Designing a minibinder against a RusA family nuclease

An isoleucine on a beta strand lay at the centre of this site, offering a binder both a greasy side chain and a backbone open to hydrogen bonding. It belonged to the target, a RusA family crossover junction endodeoxyribonuclease from Pseudomonadota.

Target sequence: MAKARALTLILPFPPSMNSYWRHVGEKVLISEKGRAYRKAVIDCIWQVVGAKQFGDARVAVTLQLIPPDRRKRDIDNFNKALFDALSHAGIWNDDEQIDDLHVIKQPANKTAAMVRVVITDLAQIAV

Starting minibinder, 64 residues: MRELLDAMKENLGVAFTKAEEKEVFSYLEKFLKKKGYDEKKDYGKASDEMFIAITKVLQKKLNQ

Co-folded model of the target and the binder:
């Protein structure tokens, strides 16, 4: 049975890098907000990950960011927190596997801030 | 409940049939009752758990 070529995930809007990690002396540790985000990601995708895992495959990732308000946000401020949480959940082994990244900021939605993630196995596209 | 589902459907461009909406709302009502939430009093906390429950339904539909 062939593996699915693309996987769509619906996740809470990720925390910023500064919110995800804490600095304690010389150490960088995951914050409580970061731990909560990791758990939320697992809870959202648990059944989907069981059916579709990318292992060490090279992947393309599209992110559609729907923030909670219209505050100015750098488009790349959320990638590393999101990718850390996805690696932790087992969707892939390391975000180094991402060869093609497309990030889109969409209009804010206070009621349903979220990120849509589409992951595609590049081995099936090359040729 | 309906506000969150409608906002998420709009964000994703997803449409449900009337039968599908009934199934989703039945699931979400059972989920809230099992957790003991009162929509009037606990809307904020129930909203986080509702988000997760709704994503499970939407991801299933989007990945079919």
């Amino acid at each position: 049975m062939a593996k699915a070529r693309a996987l769509t995930l619906i996740l809470p809007f990720p925390p910023s890098m500064n919110s995800y990690w804490r600095h304690v002396g010389e150490k960088v540790l995951i914050s409580e907000k970061g731990r909560a985000y990791r758990k939320a990601v697992i809870d959202c995708i648990w059944q989907v990950v069981g059916a579709k895992q990318f292992g060490d495959a090279r992947v393309a990732v599209t992110l559609q960011l729907i923030p909670p308000d219209r505050r100015k946000r750098d488009i790349d401020n959320f990638n590393k927190a999101l990718f850390d949480a996805l690696s932790h959940a087992g969707i892939w082994n390391d975000d180094e596997q991402i060869d093609d990244l497309h990030v889109i900021k969409q209009p804010a939605n206070k009621t349903a801030a979220m990120v849509r993630v589409v992951i595609t196995d590049l081995a099936q596209i090359a040729v | 409940m309906r506000e969150l589902l409608d906002a998420m459907k709009e964000n994703l461009g997803v449409a449900f049939t009337k039968a599908e909406e009934k199934e989703v709302f039945s699931y979400l009502e059972k989920f809230l009752k099992k957790k003991g939430y009162d929509e009037k009093k606990d809307y904020g906390k129930a909203s986080d758990e509702m988000f997760i429950a709704i994503t499970k339904v939407l991801q299933k539909k989007l990945n079919q």

The binder began with two helices against the target. On helix 1, L4, A7 and N11 met the target loop running from N109 to A112, while N11 and L12 reached the strands nearby. On helix 3, F51, I52, T55, Q59 and L62 lay along the target's I10 strand and the helix carrying C44.

All structures and binding changes here were computed, and none was checked by experiment. Each step made one or two substitutions in the parent sequence, meaning the best design up to that point.

Step 1. L62->H + N63->E altered the binder's tail, where L62 touched target T8 and I10, and N63 hydrogen-bonded to the T8 backbone. What the pair produced was much weaker predicted binding. The variant could not be placed reliably on the target. Lost nonpolar contact or a lost hydrogen bond might have been responsible, but neither substitution could be singled out.

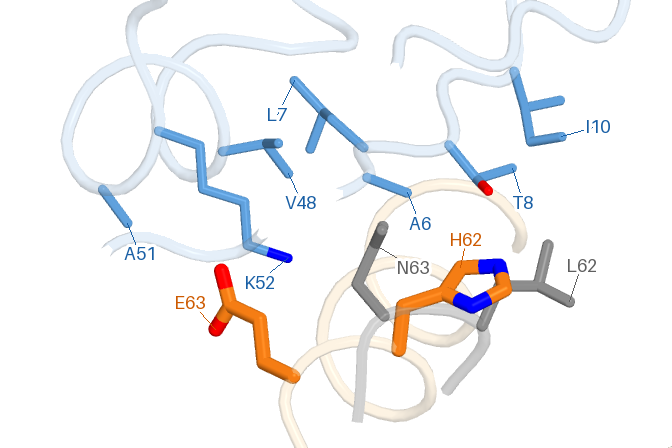
L62->H + N63->E laid onto the parent's pose near target T8, I10 and V48, with old side chains gray, new ones orange and target residues blue. The close-ups each come from a single predicted structure, whose polar contacts are dashed; only those that persist from model to model count as bonds in the text.

Step 2. Q59->E replaced a helix 3 glutamine that touched target L9 and I10 and hydrogen-bonded to the backbones of I10 and C44. The change helped predicted binding and entered the parent sequence. The glutamate lay against target L7 and T8 and bonded to the T8 backbone. Binder F51 gained target I10 and binder I52 gained target Q47, while some other contacts lapsed, so the benefit may have come from a resettling of the whole interface.

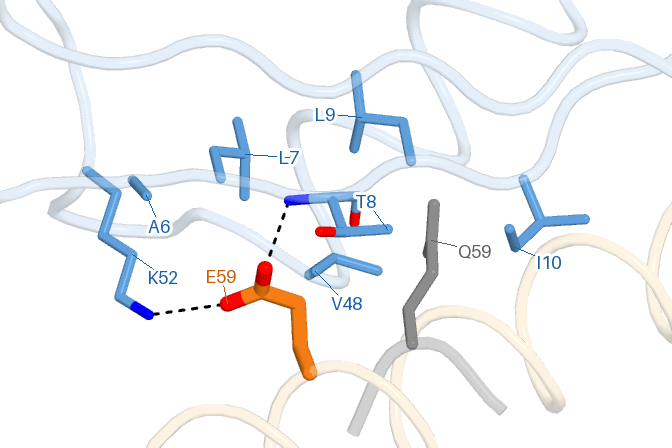
Q59->E with target L7, T8, L9 and I10.

Step 3. T55->M changed a helix 3 threonine that now touched target L9, C44 and V48 and hydrogen-bonded to the I10 backbone. Swapped into the parent sequence, it severely impaired modelled binding. No trustworthy arrangement of the complex emerged. Methionine is longer and lacks the hydroxyl, so it probably could not satisfy the target backbone in that space.

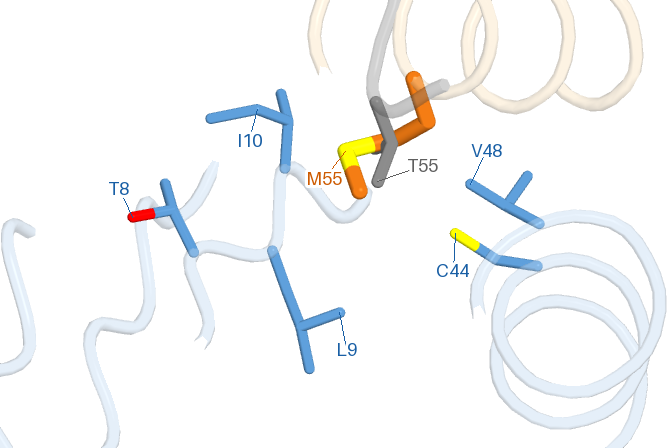
T55->M with target L9, I10, C44 and V48.

Step 4. L4->E put an acid on helix 1, where leucine had rested against target A112. The result was far weaker predicted binding. The binder's position became uncertain, leaving no contacts to inspect, but a charge is plausibly costly to bury against an alanine.

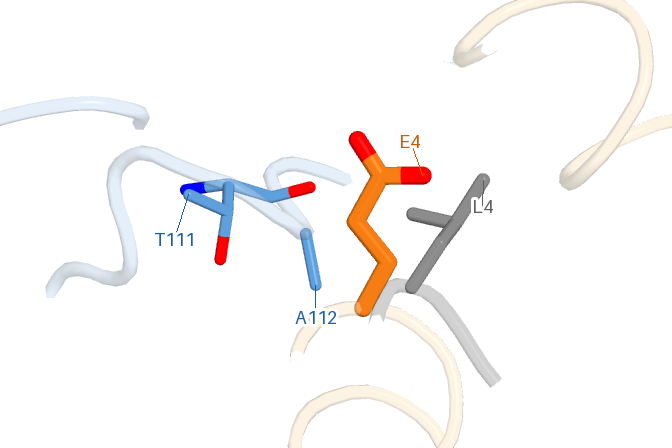
L4->E with target T111 and A112.

Step 5. T55->N returned to the threonine that bonded to the target's I10 backbone amid L9, C44 and V48. This change helped computed binding and was carried forward. Asparagine kept the backbone bond and the V48 contact. Helix 1 gave up contacts with target N109 and T111, while binder L4, M8 and L12 gained target M114, I10 and Q64, respectively. The amide may have held the backbone in a geometry that let helix 1 settle onto the strands.

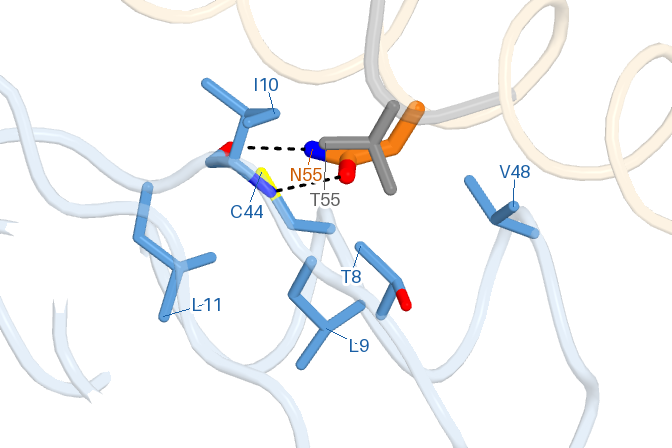
T55->N with target L9, I10, L11, C44 and V48.

Step 6. V14->I enlarged a binder loop residue that leaned on target R116. Placed in the parent sequence, it impaired predicted binding. Isoleucine still reached R116, and binder D48 gained target A40, but binder L12 lost target M114. The extra carbon may have nudged its neighbour out of a better fit.

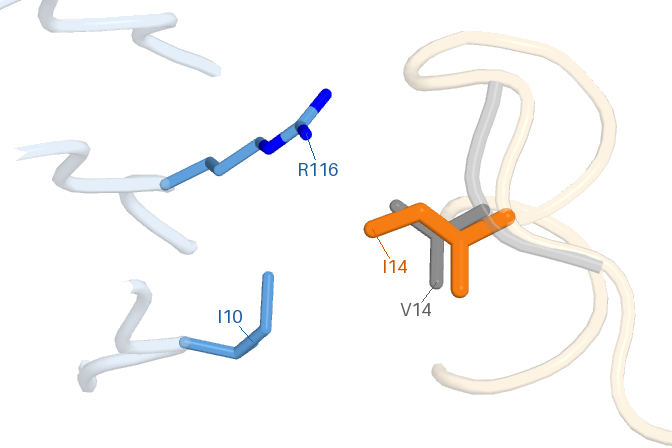
V14->I with target I10 and R116.

Step 7. D48->N removed the charge from a helix 3 residue that only grazed target A40. What it produced was weaker modelled binding. Asparagine brushed target P12 and A40, while binder V14 and L62 lost target R116 and T8, respectively. The local contacts did not explain these distant losses.

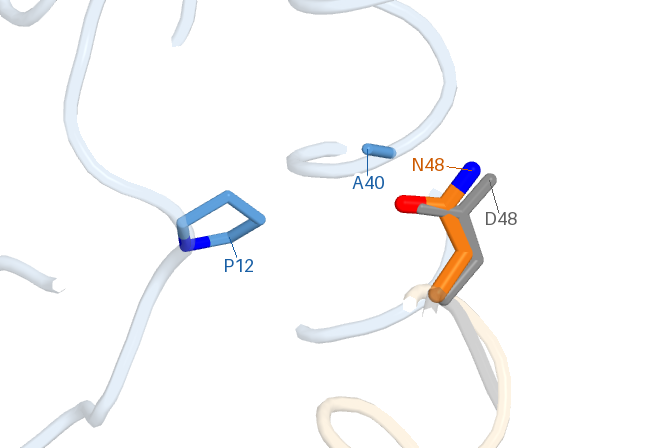
D48->N with target P12 and A40.

Step 8. N11->V + L12->G changed neighbours on helix 1. N11 had touched target I66 and Q106, and L12 had nestled among target Q64, I66, M114 and R116. The pair badly hurt predicted binding. Valine retained only I66, and glycine only a backbone hydrogen bond to R116. Removing the leucine probably left a gap, although this step could not separate the two substitutions.

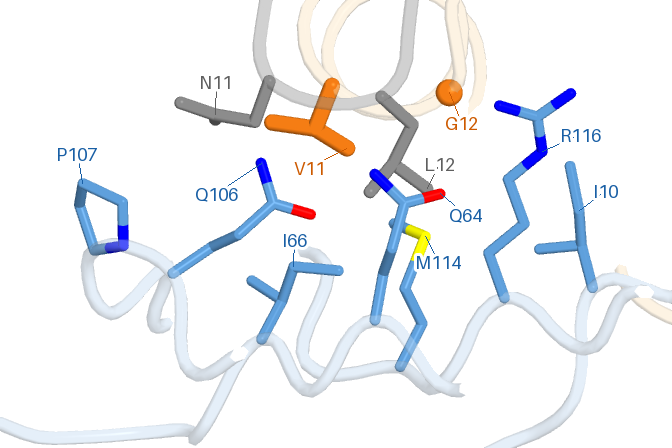
N11->V + L12->G with target Q64, I66, Q106, M114 and R116.

Step 9. I52->S replaced the helix 3 isoleucine lying against D43, C44 and Q47 of the target helix. Swapped into the parent sequence, it impaired computed binding. Serine only skimmed D43 and C44, and binder K56 lost target V48. A small polar side chain presumably covered too little of that helix.

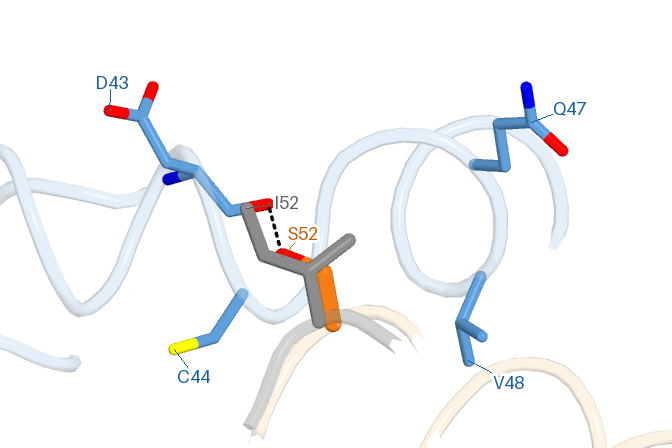
I52->S with target D43, C44, Q47 and V48.

Step 10. N55->Y exchanged the asparagine that bonded to the target's I10 backbone and touched V48 for an aromatic residue. The prediction was for much weaker binding, and the binder found no dependable position. Tyrosine can form hydrogen bonds, but its ring was probably too bulky here and its hydroxyl too far out to stand in for the amide.

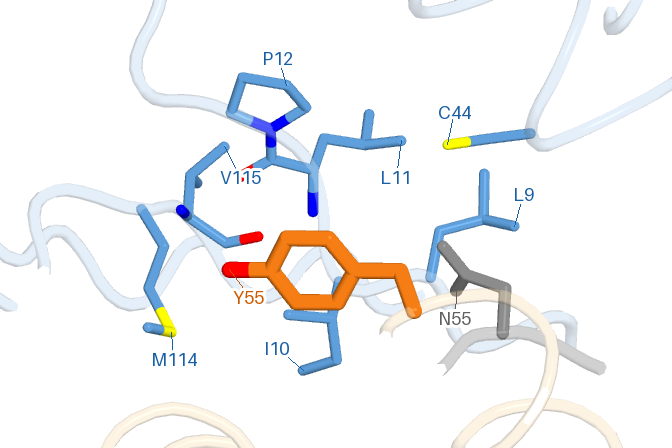
N55->Y laid onto the parent's pose, with target L9, I10, L11, P12, C44 and M114.

Step 11. K56->M + L58->E altered two helix 3 residues, which touched target V48 and T8, respectively. Together they hurt modelled binding. Methionine kept V48, but glutamate left T8 and only brushed target I10, and binder L12 lost its backbone bond to target R116. The contacts cast suspicion on the glutamate without isolating its effect.

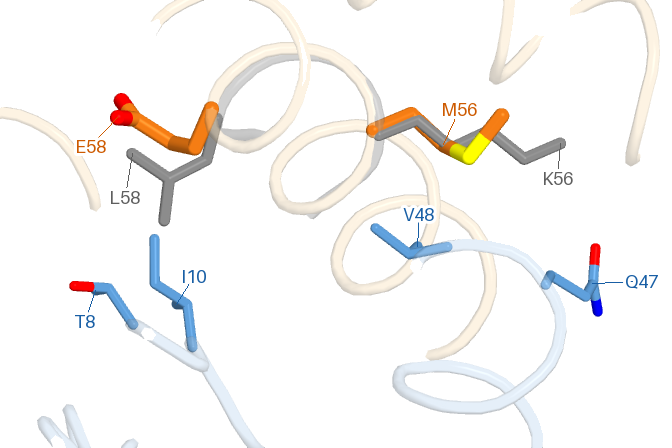
K56->M + L58->E with target T8, I10, Q47 and V48.

Step 12. L12->G, now alone, removed the side chain seated among target Q64, I66, M114 and R116. Introduced into the parent sequence, it sharply impaired predicted binding. Glycine made no lasting contact, and binder V14 and K56 came away from target R116 and V48. This substitution was therefore enough for a large loss like that in step 8, probably by emptying a nonpolar patch and perhaps by loosening helix 1.

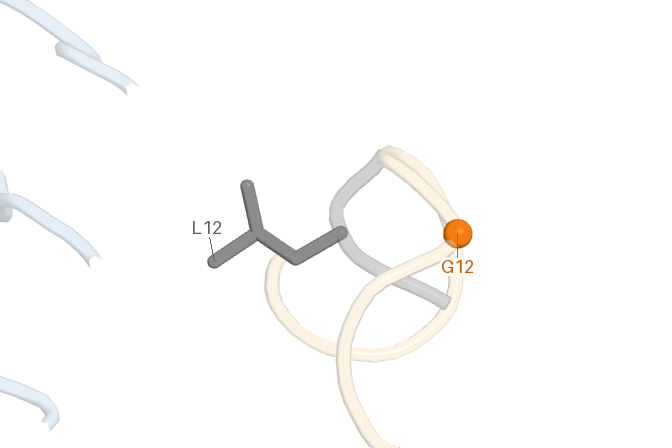
L12->G, with the old binder laid onto the new pose and no target residue close enough to draw.

Step 13. L58->S changed the helix 3 leucine resting on target T8. What this produced was weaker computed binding. Serine had no consistent partner on the target, and binder K56 lost target V48. As with the glutamate in step 11, a polar residue seemed a poor substitute for leucine along this strand.

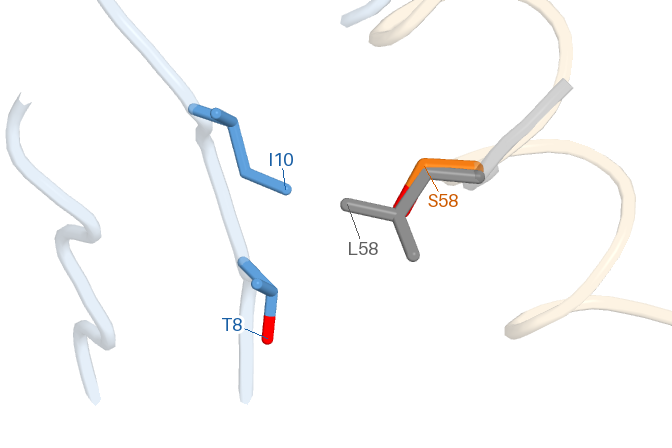
L58->S with target T8 and I10.

Step 14. M8->N replaced the helix 1 methionine that spanned target I10 and M114. The change greatly hurt predicted binding. Asparagine made only faint contact with either, and no other contacts changed. That pointed to a local cause: two hydrophobic target side chains were likely served better by a long nonpolar partner than by a short amide.

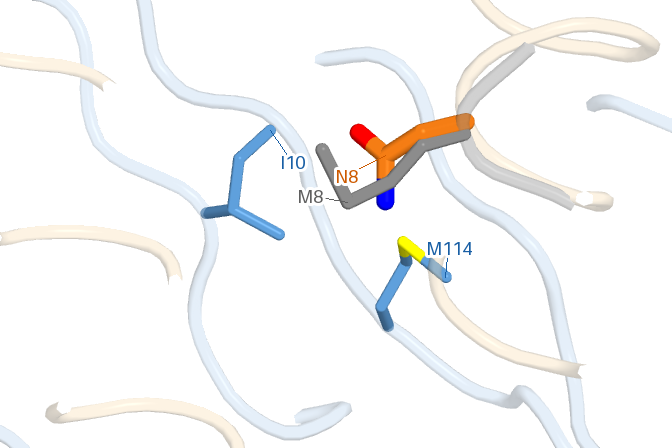
M8->N with target I10 and M114.

Step 15. K56->P substituted the helix 3 lysine that lay against target V48. Swapped into the parent sequence, it strongly impaired modelled binding. Proline merely grazed target Q47, while binder I54 lost target I10 and binder V14 lost target R116. Proline lacks the backbone NH that a helix relies on, so it probably distorted the stretch around binder N55.

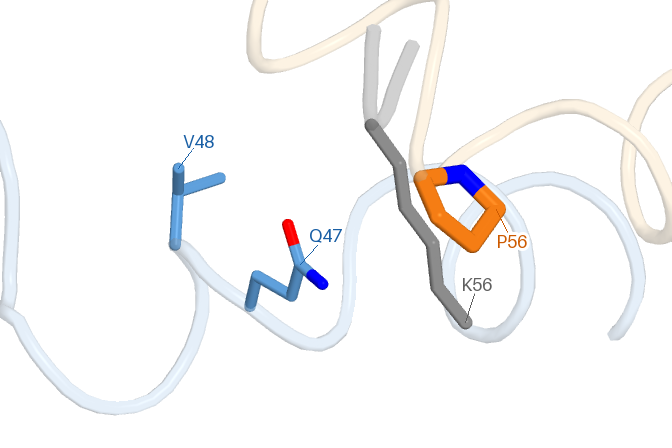
K56->P with target Q47 and V48.

Step 16. S47->M + E59->L changed two helix 3 positions. S47 had no stable contact, and E59 by now sat against target V48 and V49. The pair produced tighter predicted binding, and both substitutions joined the parent sequence. M47 stayed clear of the target, while L59 touched V48. Binder L58 gained target L9, and the binder's own Q64 reached target L7 and bonded to the T8 backbone. Leucine plausibly suited a valine neighbour better than glutamate had, but methionine might also have steadied the helix, so the credit could not be divided.

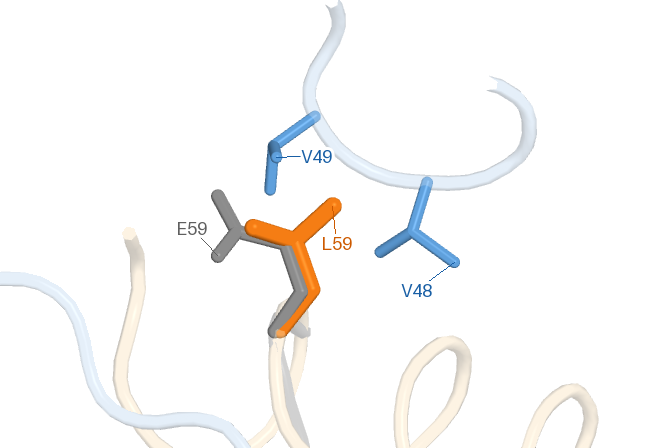
E59->L with target V48 and V49.

Step 17. L4->M + Q64->M altered both ends of the binder. L4 had touched target A112 and M114, and binder Q64 had touched target L7 and T8 and bonded to the T8 backbone. The changes hurt computed binding. M4 kept both partners, whereas M64 held on to nothing. Binder N55 gained target L9, but binder N11 lost target I66. Losing the terminal hydrogen bond was a reasonable explanation, though neither substitution was tested alone.

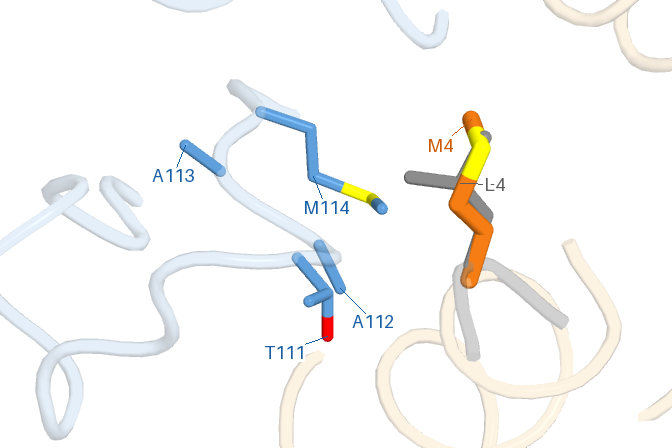
L4->M with target T111, A112, A113 and M114.

Step 18. N55->S shortened the residue that bonded to the target's I10 backbone and touched V48. Placed in the parent sequence, it severely impaired predicted binding, and the complex could not be modelled with confidence. Serine may have lacked both the reach of asparagine and the methyl group with which threonine had filled the space.

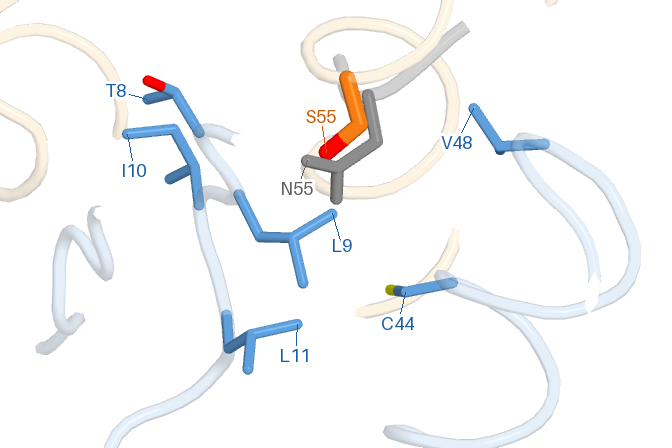
N55->S laid onto the parent's pose, with target L9, I10, C44 and V48.

Step 19. L12->G was tried in the updated parent sequence, where the leucine still met target Q64, I66, M114 and R116. What it produced was weaker modelled binding, though the drop was less severe than in step 12. Glycine again had no persistent contact, and binder V14 lost target R116. A new contact between binder E3 and target T111 apparently did not make up for the missing leucine.

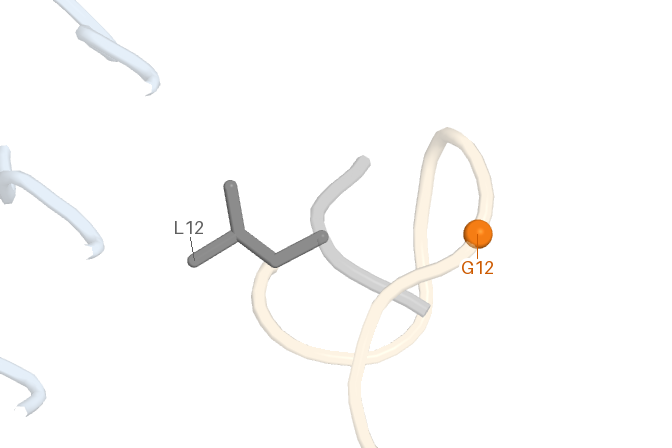
L12->G, showing the old binder laid onto the new pose, with no target residue near enough to appear.

The best design overall came from step 16 and carried S47->M + T55->N + Q59->L, with position 59 having passed through glutamate. It was predicted to bind far better than the starting design, and its interface was modelled with confidence.

Final sequence: MRELLDAMKENLGVAFTKAEEKEVFSYLEKFLKKKGYDEKKDYGKAMDEMFIAINKVLLKKLNQ

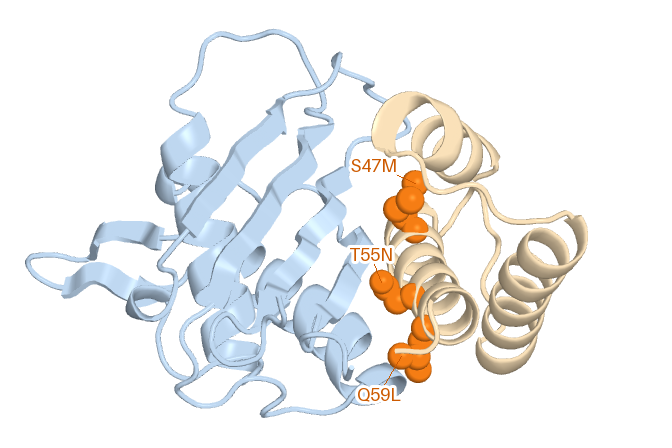
The whole final complex, with the target pale blue, the binder pale orange and the side chains that differ from the start as orange spheres.

The predictions favored a binder that covered the target's strands with nonpolar side chains and hydrogen-bonded to their exposed backbone. On helix 1, that meant leucine at 12 among target Q64, I66, M114 and R116, methionine at 8 across target I10 and M114, and a nonpolar residue at 4 beside target A112. On helix 3, it meant isoleucine at 52 against the target helix and leucine at 58 along target T8 and L9. Leucine at 59, beside target V48, was favored in combination with M47. Binder F51 covered target I10, L11, P12 and M114, but was never varied.

The favored polar anchors were asparagine at binder position 55, bonded to the target's I10 backbone, and, less certainly, glutamine at 64, bonded to its T8 backbone. Position 55 was exacting: asparagine outdid threonine, while methionine, tyrosine and serine each brought a large predicted loss. The predictions also argued against trading the hydrophobic contacts for small, polar or charged residues and against putting proline in helix 3. Even at the edges of the interface, they preferred the binder's V14 and D48 to their close relatives, isoleucine and asparagine.